# Designing a minibinder against XisI

The site on XisI, a protein from Cyanophyceae, posed a problem of mixed chemistry. Acidic, basic and amide side chains lay among hydrophobic ones across strands, loops and a helix, so a binder had to cover the nonpolar surface without stranding polar groups. All structures and binding effects described here were computed, not measured.

Target sequence: MERLEYYRECIQKLLMEYSQGKTIDGEIDIEIIFDTQRDRYLLVNLGWNEHRRIYNCILHLEIKNGQIWIQRNQTDIKIAEKLVEIGIPKQDIILGLQPVYVREDTGFGVA

Starting binder, 87 residues: GKEEKEKRIIEFLFDNNMIDWDPIKKKNPELYEIIKKLLQLGPEEGYEYVKENPEVLEKLSLKEILEYIKNPKLVKRLVEDFEKSLQ

Predicted structure:
């Protein structure tokens, strides 16, 4: 299996598993948005919490130049650590949600 | 002002989710549930929720939250950046 296709499968599986195990109180759904052609993978909270309109991307992963970018993580999931556990090298995981000077100290890729 | 600074604290927390959730969940489950709810609401609605529920703000201890970030060098940098953003 090609490395890039393996990364796509890992991301989709991880995000699908999160979306299935989560229930949000009230009228909030998790929208699953996977674009395998552009390698963009999002989960979005959509709905209402009482009078509050909820429209909030809670997970945004993408693949750029053979590396997995974590652009947003509003969950309690250790995404980067889980990717390492399934065999993805740390240098191929970029914490895009952090500025570059923070990434230098994490042990993950800097890009 | 003070209200703008509070909004920036909440936004900064949301954008820097490097928190080790297991110790918080075990040691301070109330704080864990508050943070989890704020993250699900998003930064704008999370801030409005805190404004409407000031007792939640009393329970949001940035000092305590920083203790749950695994990387001490990262904590130091985050504190410095936060202090600069308040000036």
């Amino acid at each position: 299996m090609e490395r890039l296709e393996y990364y796509r499968e890992c991301i989709q599986k991880l995000l699908m598993e999160y979306s299935q195990g989560k229930t949000i109180d009230g009228e909030i759904d998790i929208e699953i948005i996977f674009d395998t052609q552009r390698d963009r993978y999002l989960l979005v909270n959509l709905g209402w919490n009482e009078h509050r309109r909820i429209y909030n991307c809670i997970l945004h992963l993408e693949i750029k130049n053979g590396q997995i970018w974590i652009q947003r993580n509003q969950t309690d999931i250790k995404i980067a650590e889980k990717l390492v556990e399934i065999g993805i090298p740390k240098q191929d995981i970029i914490l895009g949600l952090q500025p570059v000077y923070v990434r230098e100290d994490t042990g993950f890729g800097v890009a | 002002g003070k209200e703008e600074k509070e909004k920036r604290i909440i936004e900064f927390l949301f954008d820097n989710n490097m928190i080790d959730w297991d110790p918080i969940k075990k040691k301070n489950p109330e704080l864990y549930e508050i943070i989890k709810k704020l993250l699900q609401l998003g930064p704008e609605e999370g801030y409005e929720y805190v404004k409407e529920n000031p007792e939640v703000l009393e329970k949001l201890s940035l000092k305590e939250i920083l203790e749950y970030i695994k990387n001490p060098k990262l904590v130091k940098r985050l504190v410095e950046d936060f202090e600069k953003s308040l000036q």

Each candidate was built on the running best and compared with it. Substitutions always refer to the binder.

## 1. N17D

N17D left predicted binding about the same and was not kept. In its loop, N17 had hydrogen-bonded to the backbone of target N73 and T75. Aspartate bonded instead to N73 and the backbone of I79 and A80, while binder D22 lost its salt bridge to target K78. The rearrangement seemed to be an even trade.

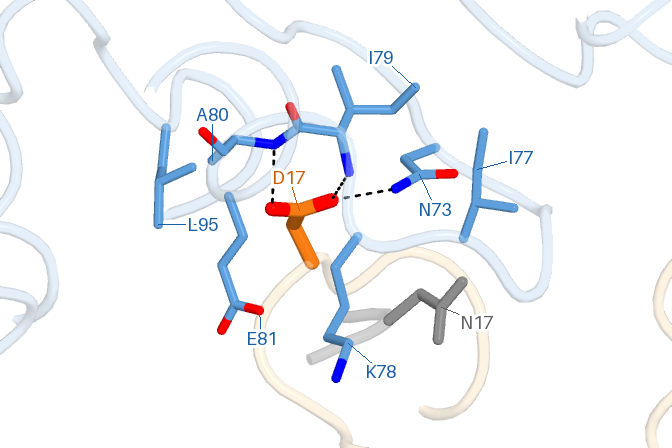
N17D near target N73, I79 and A80, with the old binder laid onto the new pose, the old side chain gray, the new one orange and target residues blue. Each close-up shows one of several predicted models, with close polar atoms joined by dashes; only those that persist from model to model count as bonds in the text.

## 2. M18L

M18L finished level in the prediction and was set aside. This loop methionine had rested against target L95 and Q98, whereas leucine kept only Q98. New packing of binder N17 on target L97 and binder L78 on target V102 may have compensated.

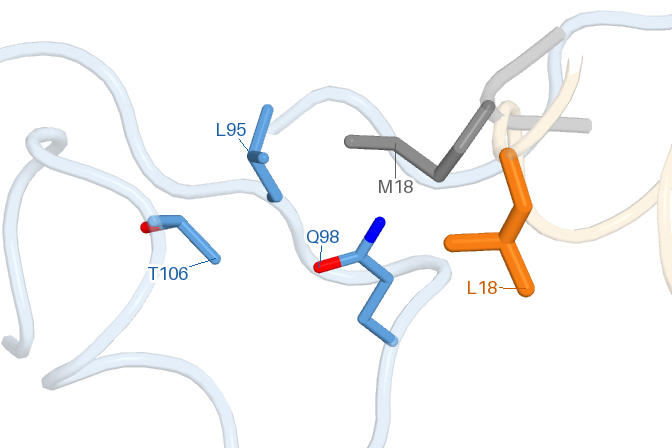
M18L with target L95, Q98 and T106.

## 3. G42Y

G42Y came out behind in the prediction and was dropped. The loop glycine had only grazed target N56, and with tyrosine the complex could not be placed reliably. The ring may have lacked room, or the loop may have needed glycine's backbone freedom.

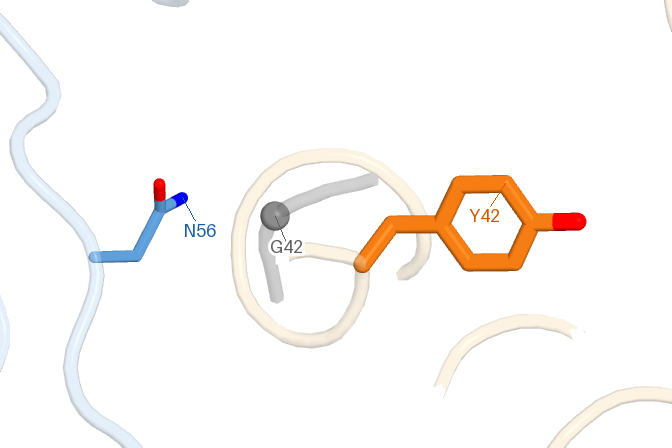
G42Y beside target N56.

## 4. W21F

With W21F, predicted binding was stronger, and this candidate became the running best. Both rings, carried on helix 2, lay against target D76. Binder N17 gained packing on target L97, and binder L39 on target T75. The smaller ring perhaps let the surrounding surfaces settle closer.

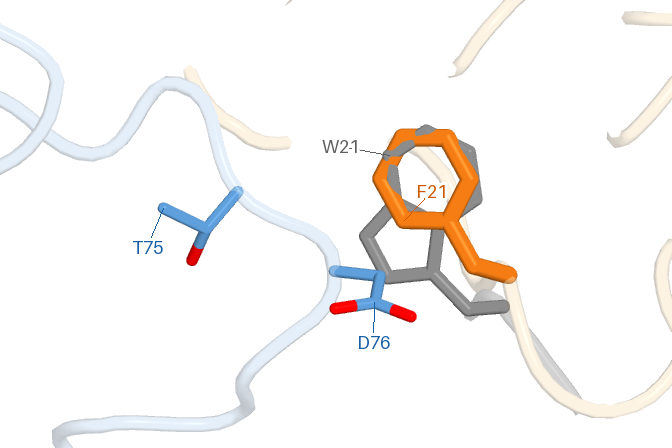
W21F with target T75 and D76.

## 5. D20W + K37H

D20W + K37H was expected to reduce affinity sharply and was discarded. Loop residue D20 had formed a salt bridge with target K78, while K37 in helix 3 had only brushed target N49. The candidate had no dependable binding pose. Replacing a paired carboxylate with a bulky ring was a plausible cause, but neither substitution was tested alone.

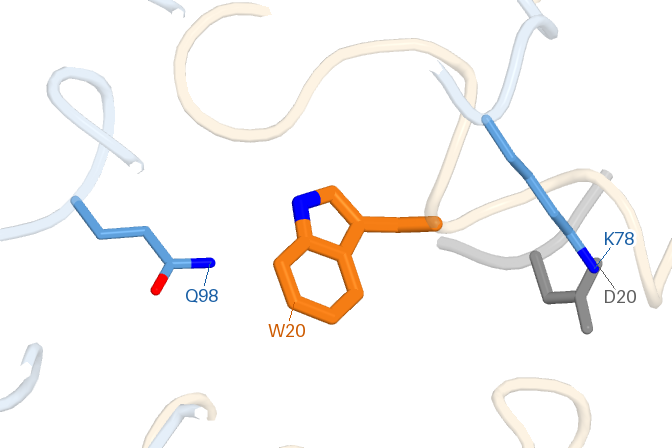
D20W near target K78 and Q98, with the variant laid onto the earlier design's pose.

## 6. F21I

Predicted binding was far weaker with F21I, so phenylalanine stayed. Its ring had covered target D76, whereas isoleucine left the binder's placement uncertain. A side chain branched close to the backbone may have been a poor replacement for a flat ring, and less comfortable in the helix.

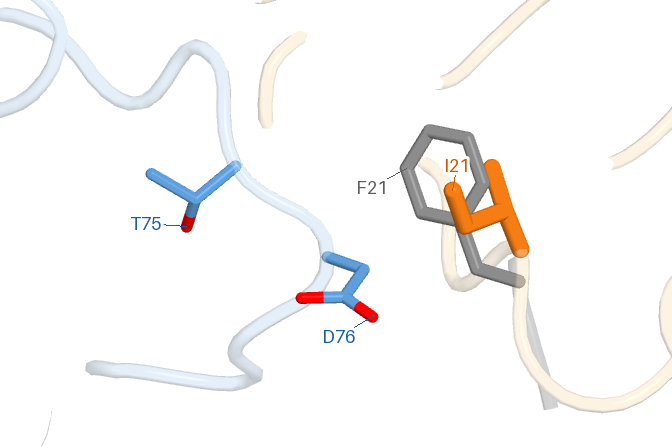
F21I near target T75 and D76, with the variant laid onto the earlier design's pose.

## 7. N16R

N16R came out ahead in the prediction and was carried forward. The asparagine in helix 1 had scarcely reached the target's L97–P99 loop. Arginine hydrogen-bonded to the backbone of L97, and its own backbone bonded to Q98. Binder D15 also gained a hydrogen bond to target Q74, and binder M18 packed against target V102, although binder R77 lost a salt bridge to target D105. The longer hydrogen-bond donor probably helped secure this loop.

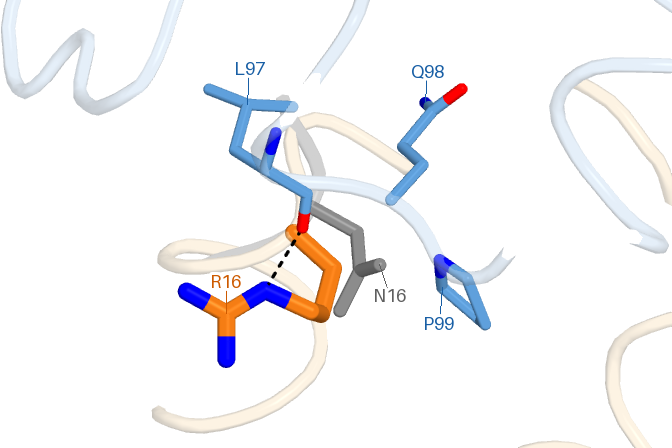
N16R with target L97, Q98 and P99.

## 8. M18E

M18E was expected to reduce affinity and was not retained. Methionine's packing on target V102 gave way to glancing contact with L95 and Q98, and binder R16 and N17 lost their contacts with target L97. Since leucine had been tolerated earlier, the likely difficulty was a charge in largely nonpolar surroundings.

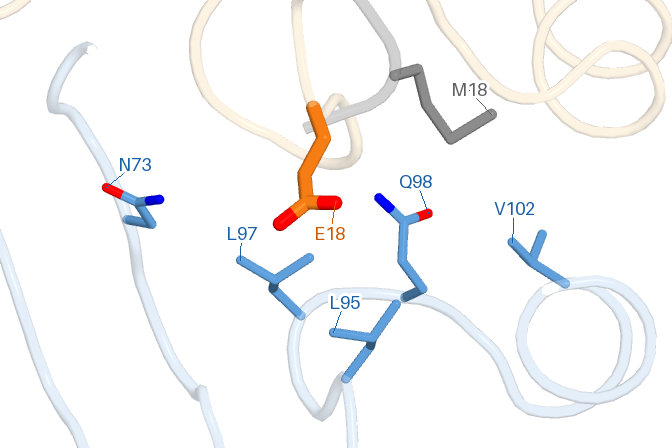
M18E among target L95, L97, Q98 and V102.

## 9. N17Q

N17Q made no clear difference to predicted binding, and asparagine remained. Glutamine preserved the hydrogen bond to the backbone of target N73 and the packing on L97, and added packing on N73. Together with N17D, this suggested that the position accepted several polar side chains.

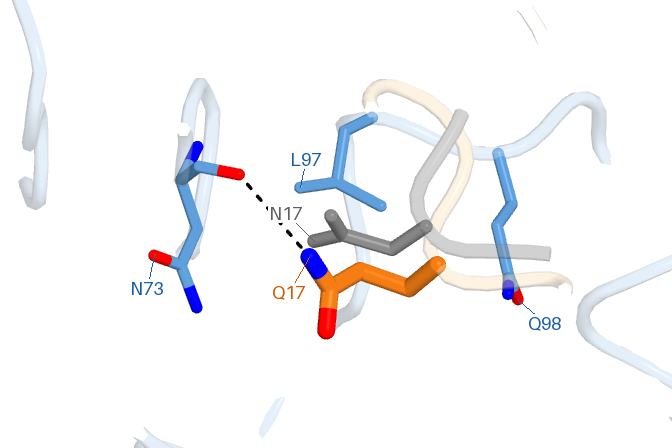
N17Q with target N73, L97 and Q98.

## 10. F21L

F21L fell behind in the prediction and was dropped. Leucine still lay against target D76, but binder L39 lost its packing on target T75, and binder D15 and R16 lost hydrogen bonds to target Q74 and L97, respectively. Across the variants at this position, a compact aromatic ring appeared to fit best, so hydrophobicity alone was probably insufficient.

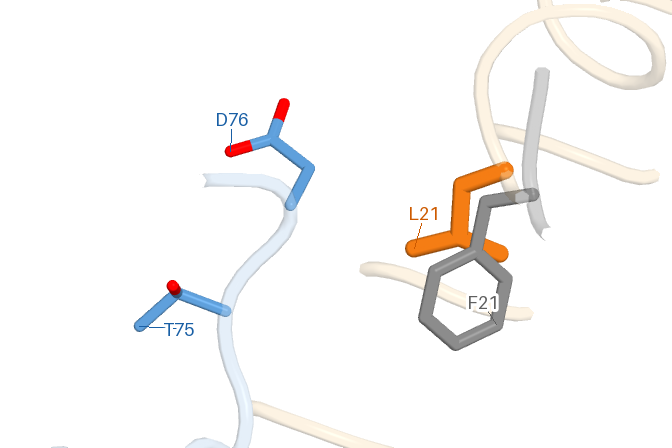
F21L with target T75 and D76.

## 11. P43L + R77G

P43L + R77G was expected to enhance affinity and became the running best. P43 in helix 4 had skimmed target N56, R72 and Q74, and leucine skimmed only Q74. R77 in helix 7 had leaned on target Y101, whereas glycine made no lasting contact. The backbone of binder F14 gained a hydrogen bond to target Q74, but binder D15, R16 and N17 lost hydrogen bonds. The contacts did not explain the gain, and neither substitution could be credited separately.

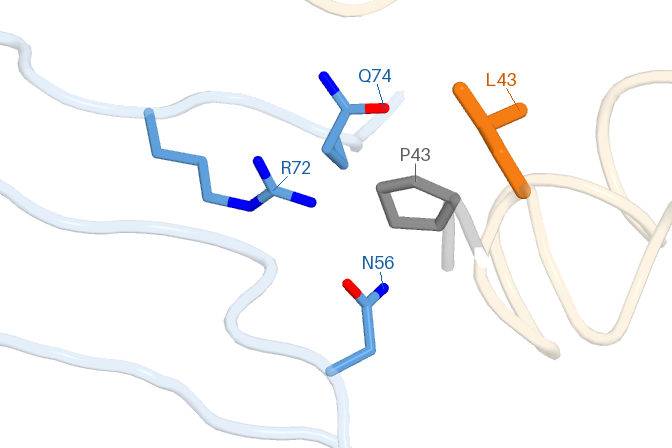
P43L with target N56, R72 and Q74.

## 12. K51M

Predicted binding was essentially unchanged by K51M, which was not adopted. Neither side chain at this helix 4 position touched the target consistently. Salt bridges appeared from binder D15 to target R72 and from binder E48 to target R52, without evident benefit.

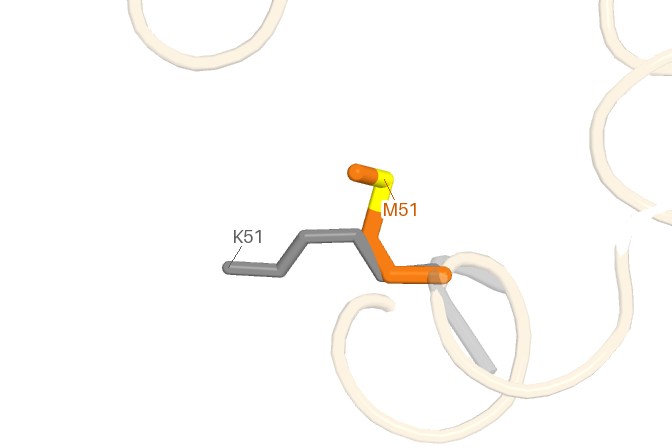
K51M, with no target residue close enough to be drawn.

## 13. D15N

D15N came out even in the prediction, leaving the running best in place. From helix 1, aspartate and asparagine alike made only fleeting contact with target R72, Q74 and L97. The negative charge apparently contributed little.

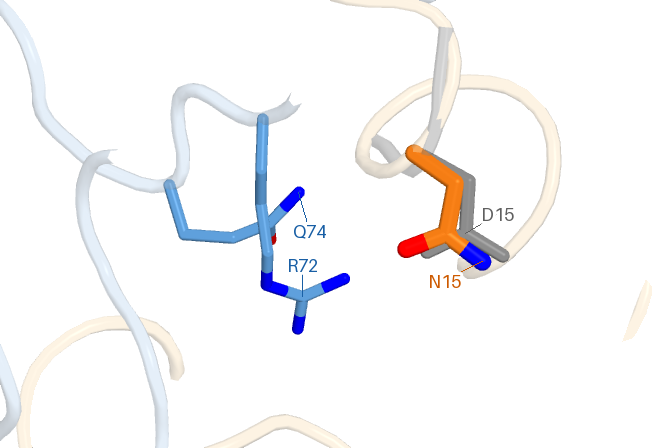
D15N near target R72 and Q74.

## 14. E52R

E52R came out far behind in the prediction and was discarded. The glutamate in helix 4 had hydrogen-bonded to target H51 and formed a salt bridge with target R52. Arginine lost both and brought a positive charge close to that target arginine. Binder Y49 also lost its packing there. Attraction had probably turned into repulsion, which a new bridge from binder E45 to target R52 did not offset.

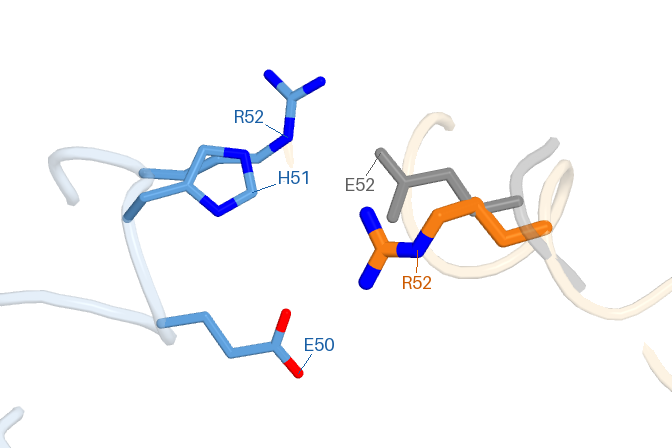
Binder E52R with target E50, H51 and R52.

## 15. F14Y

With F14Y, predicted binding was much weaker, and the substitution was dropped. The backbone of F14 in helix 1 had hydrogen-bonded to target Q74, whereas tyrosine only packed against it. The added hydroxyl may have disturbed a close fit, though the contacts did not account for so large a loss.

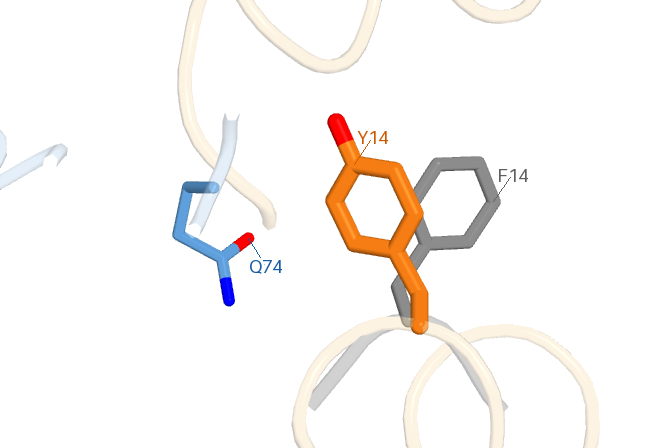
F14Y beside target Q74.

## 16. L74A

L74A was expected to reduce affinity and was not kept. The leucine in helix 7 had lightly touched target V102 and D105, while alanine packed on D105 alone. The contacts offered little explanation, though the larger side chain may have helped position the helix.

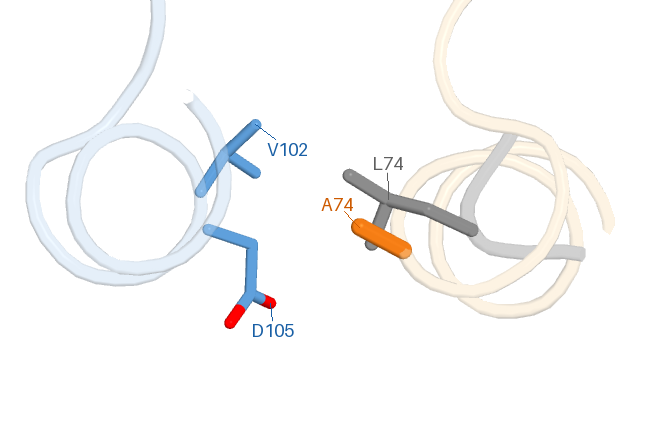
Binder L74A with target V102 and D105.

## The final design

The best design overall was candidate 11, carrying N16R + W21F + P43L + R77G. Its predicted binding was far stronger than that of the starting binder, and its interface was modelled with confidence.

Final sequence: GKEEKEKRIIEFLFDRNMIDFDPIKKKNPELYEIIKKLLQLGLEEGYEYVKENPEVLEKLSLKEILEYIKNPKLVKGLVEDFEKSLQ

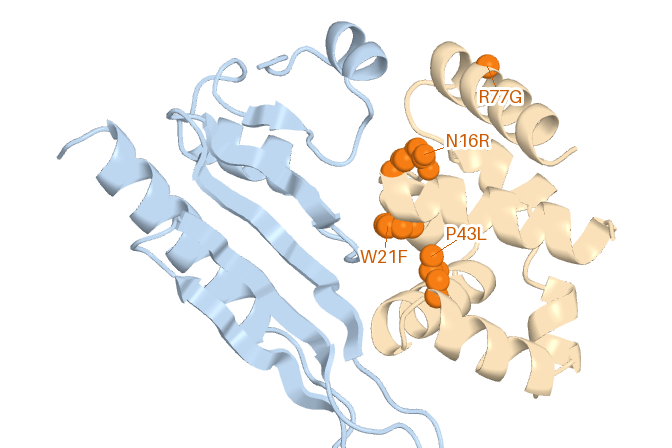
The final complex, with the target pale blue, the binder pale orange and the side chains that differ from the start as orange spheres.

## What the predictions favored

The predictions favored phenylalanine at binder position 21 against target D76, arginine at 16 beside the L97–P99 loop, and glutamate at 52 facing target H51 and R52. They also favored keeping F14, G42, L74 and a nonpolar residue at 18. Leucine at 43 and glycine at 77 were supported only as a pair, while positions 15, 17 and 51 tolerated the substitutions tried.

Other contacts in the final model were not tested individually. Binder D20 and D22 paired with target K78, binder K37 with target D25, and binder Y32 hydrogen-bonded to target D76. The binder's L39–L41 stretch lay across target I28, N45, N49, I54, Q74 and T75. Binder E45 and Y49 rested on target I54 and R52, respectively, and binder L78 covered target Y101 and V102.

The predictions argued most strongly against arginine at binder position 52, tyrosine at 14, isoleucine at 21 and the D20W + K37H pair. They also disfavored leucine at 21, glutamate at 18, tyrosine at 42 and alanine at 74.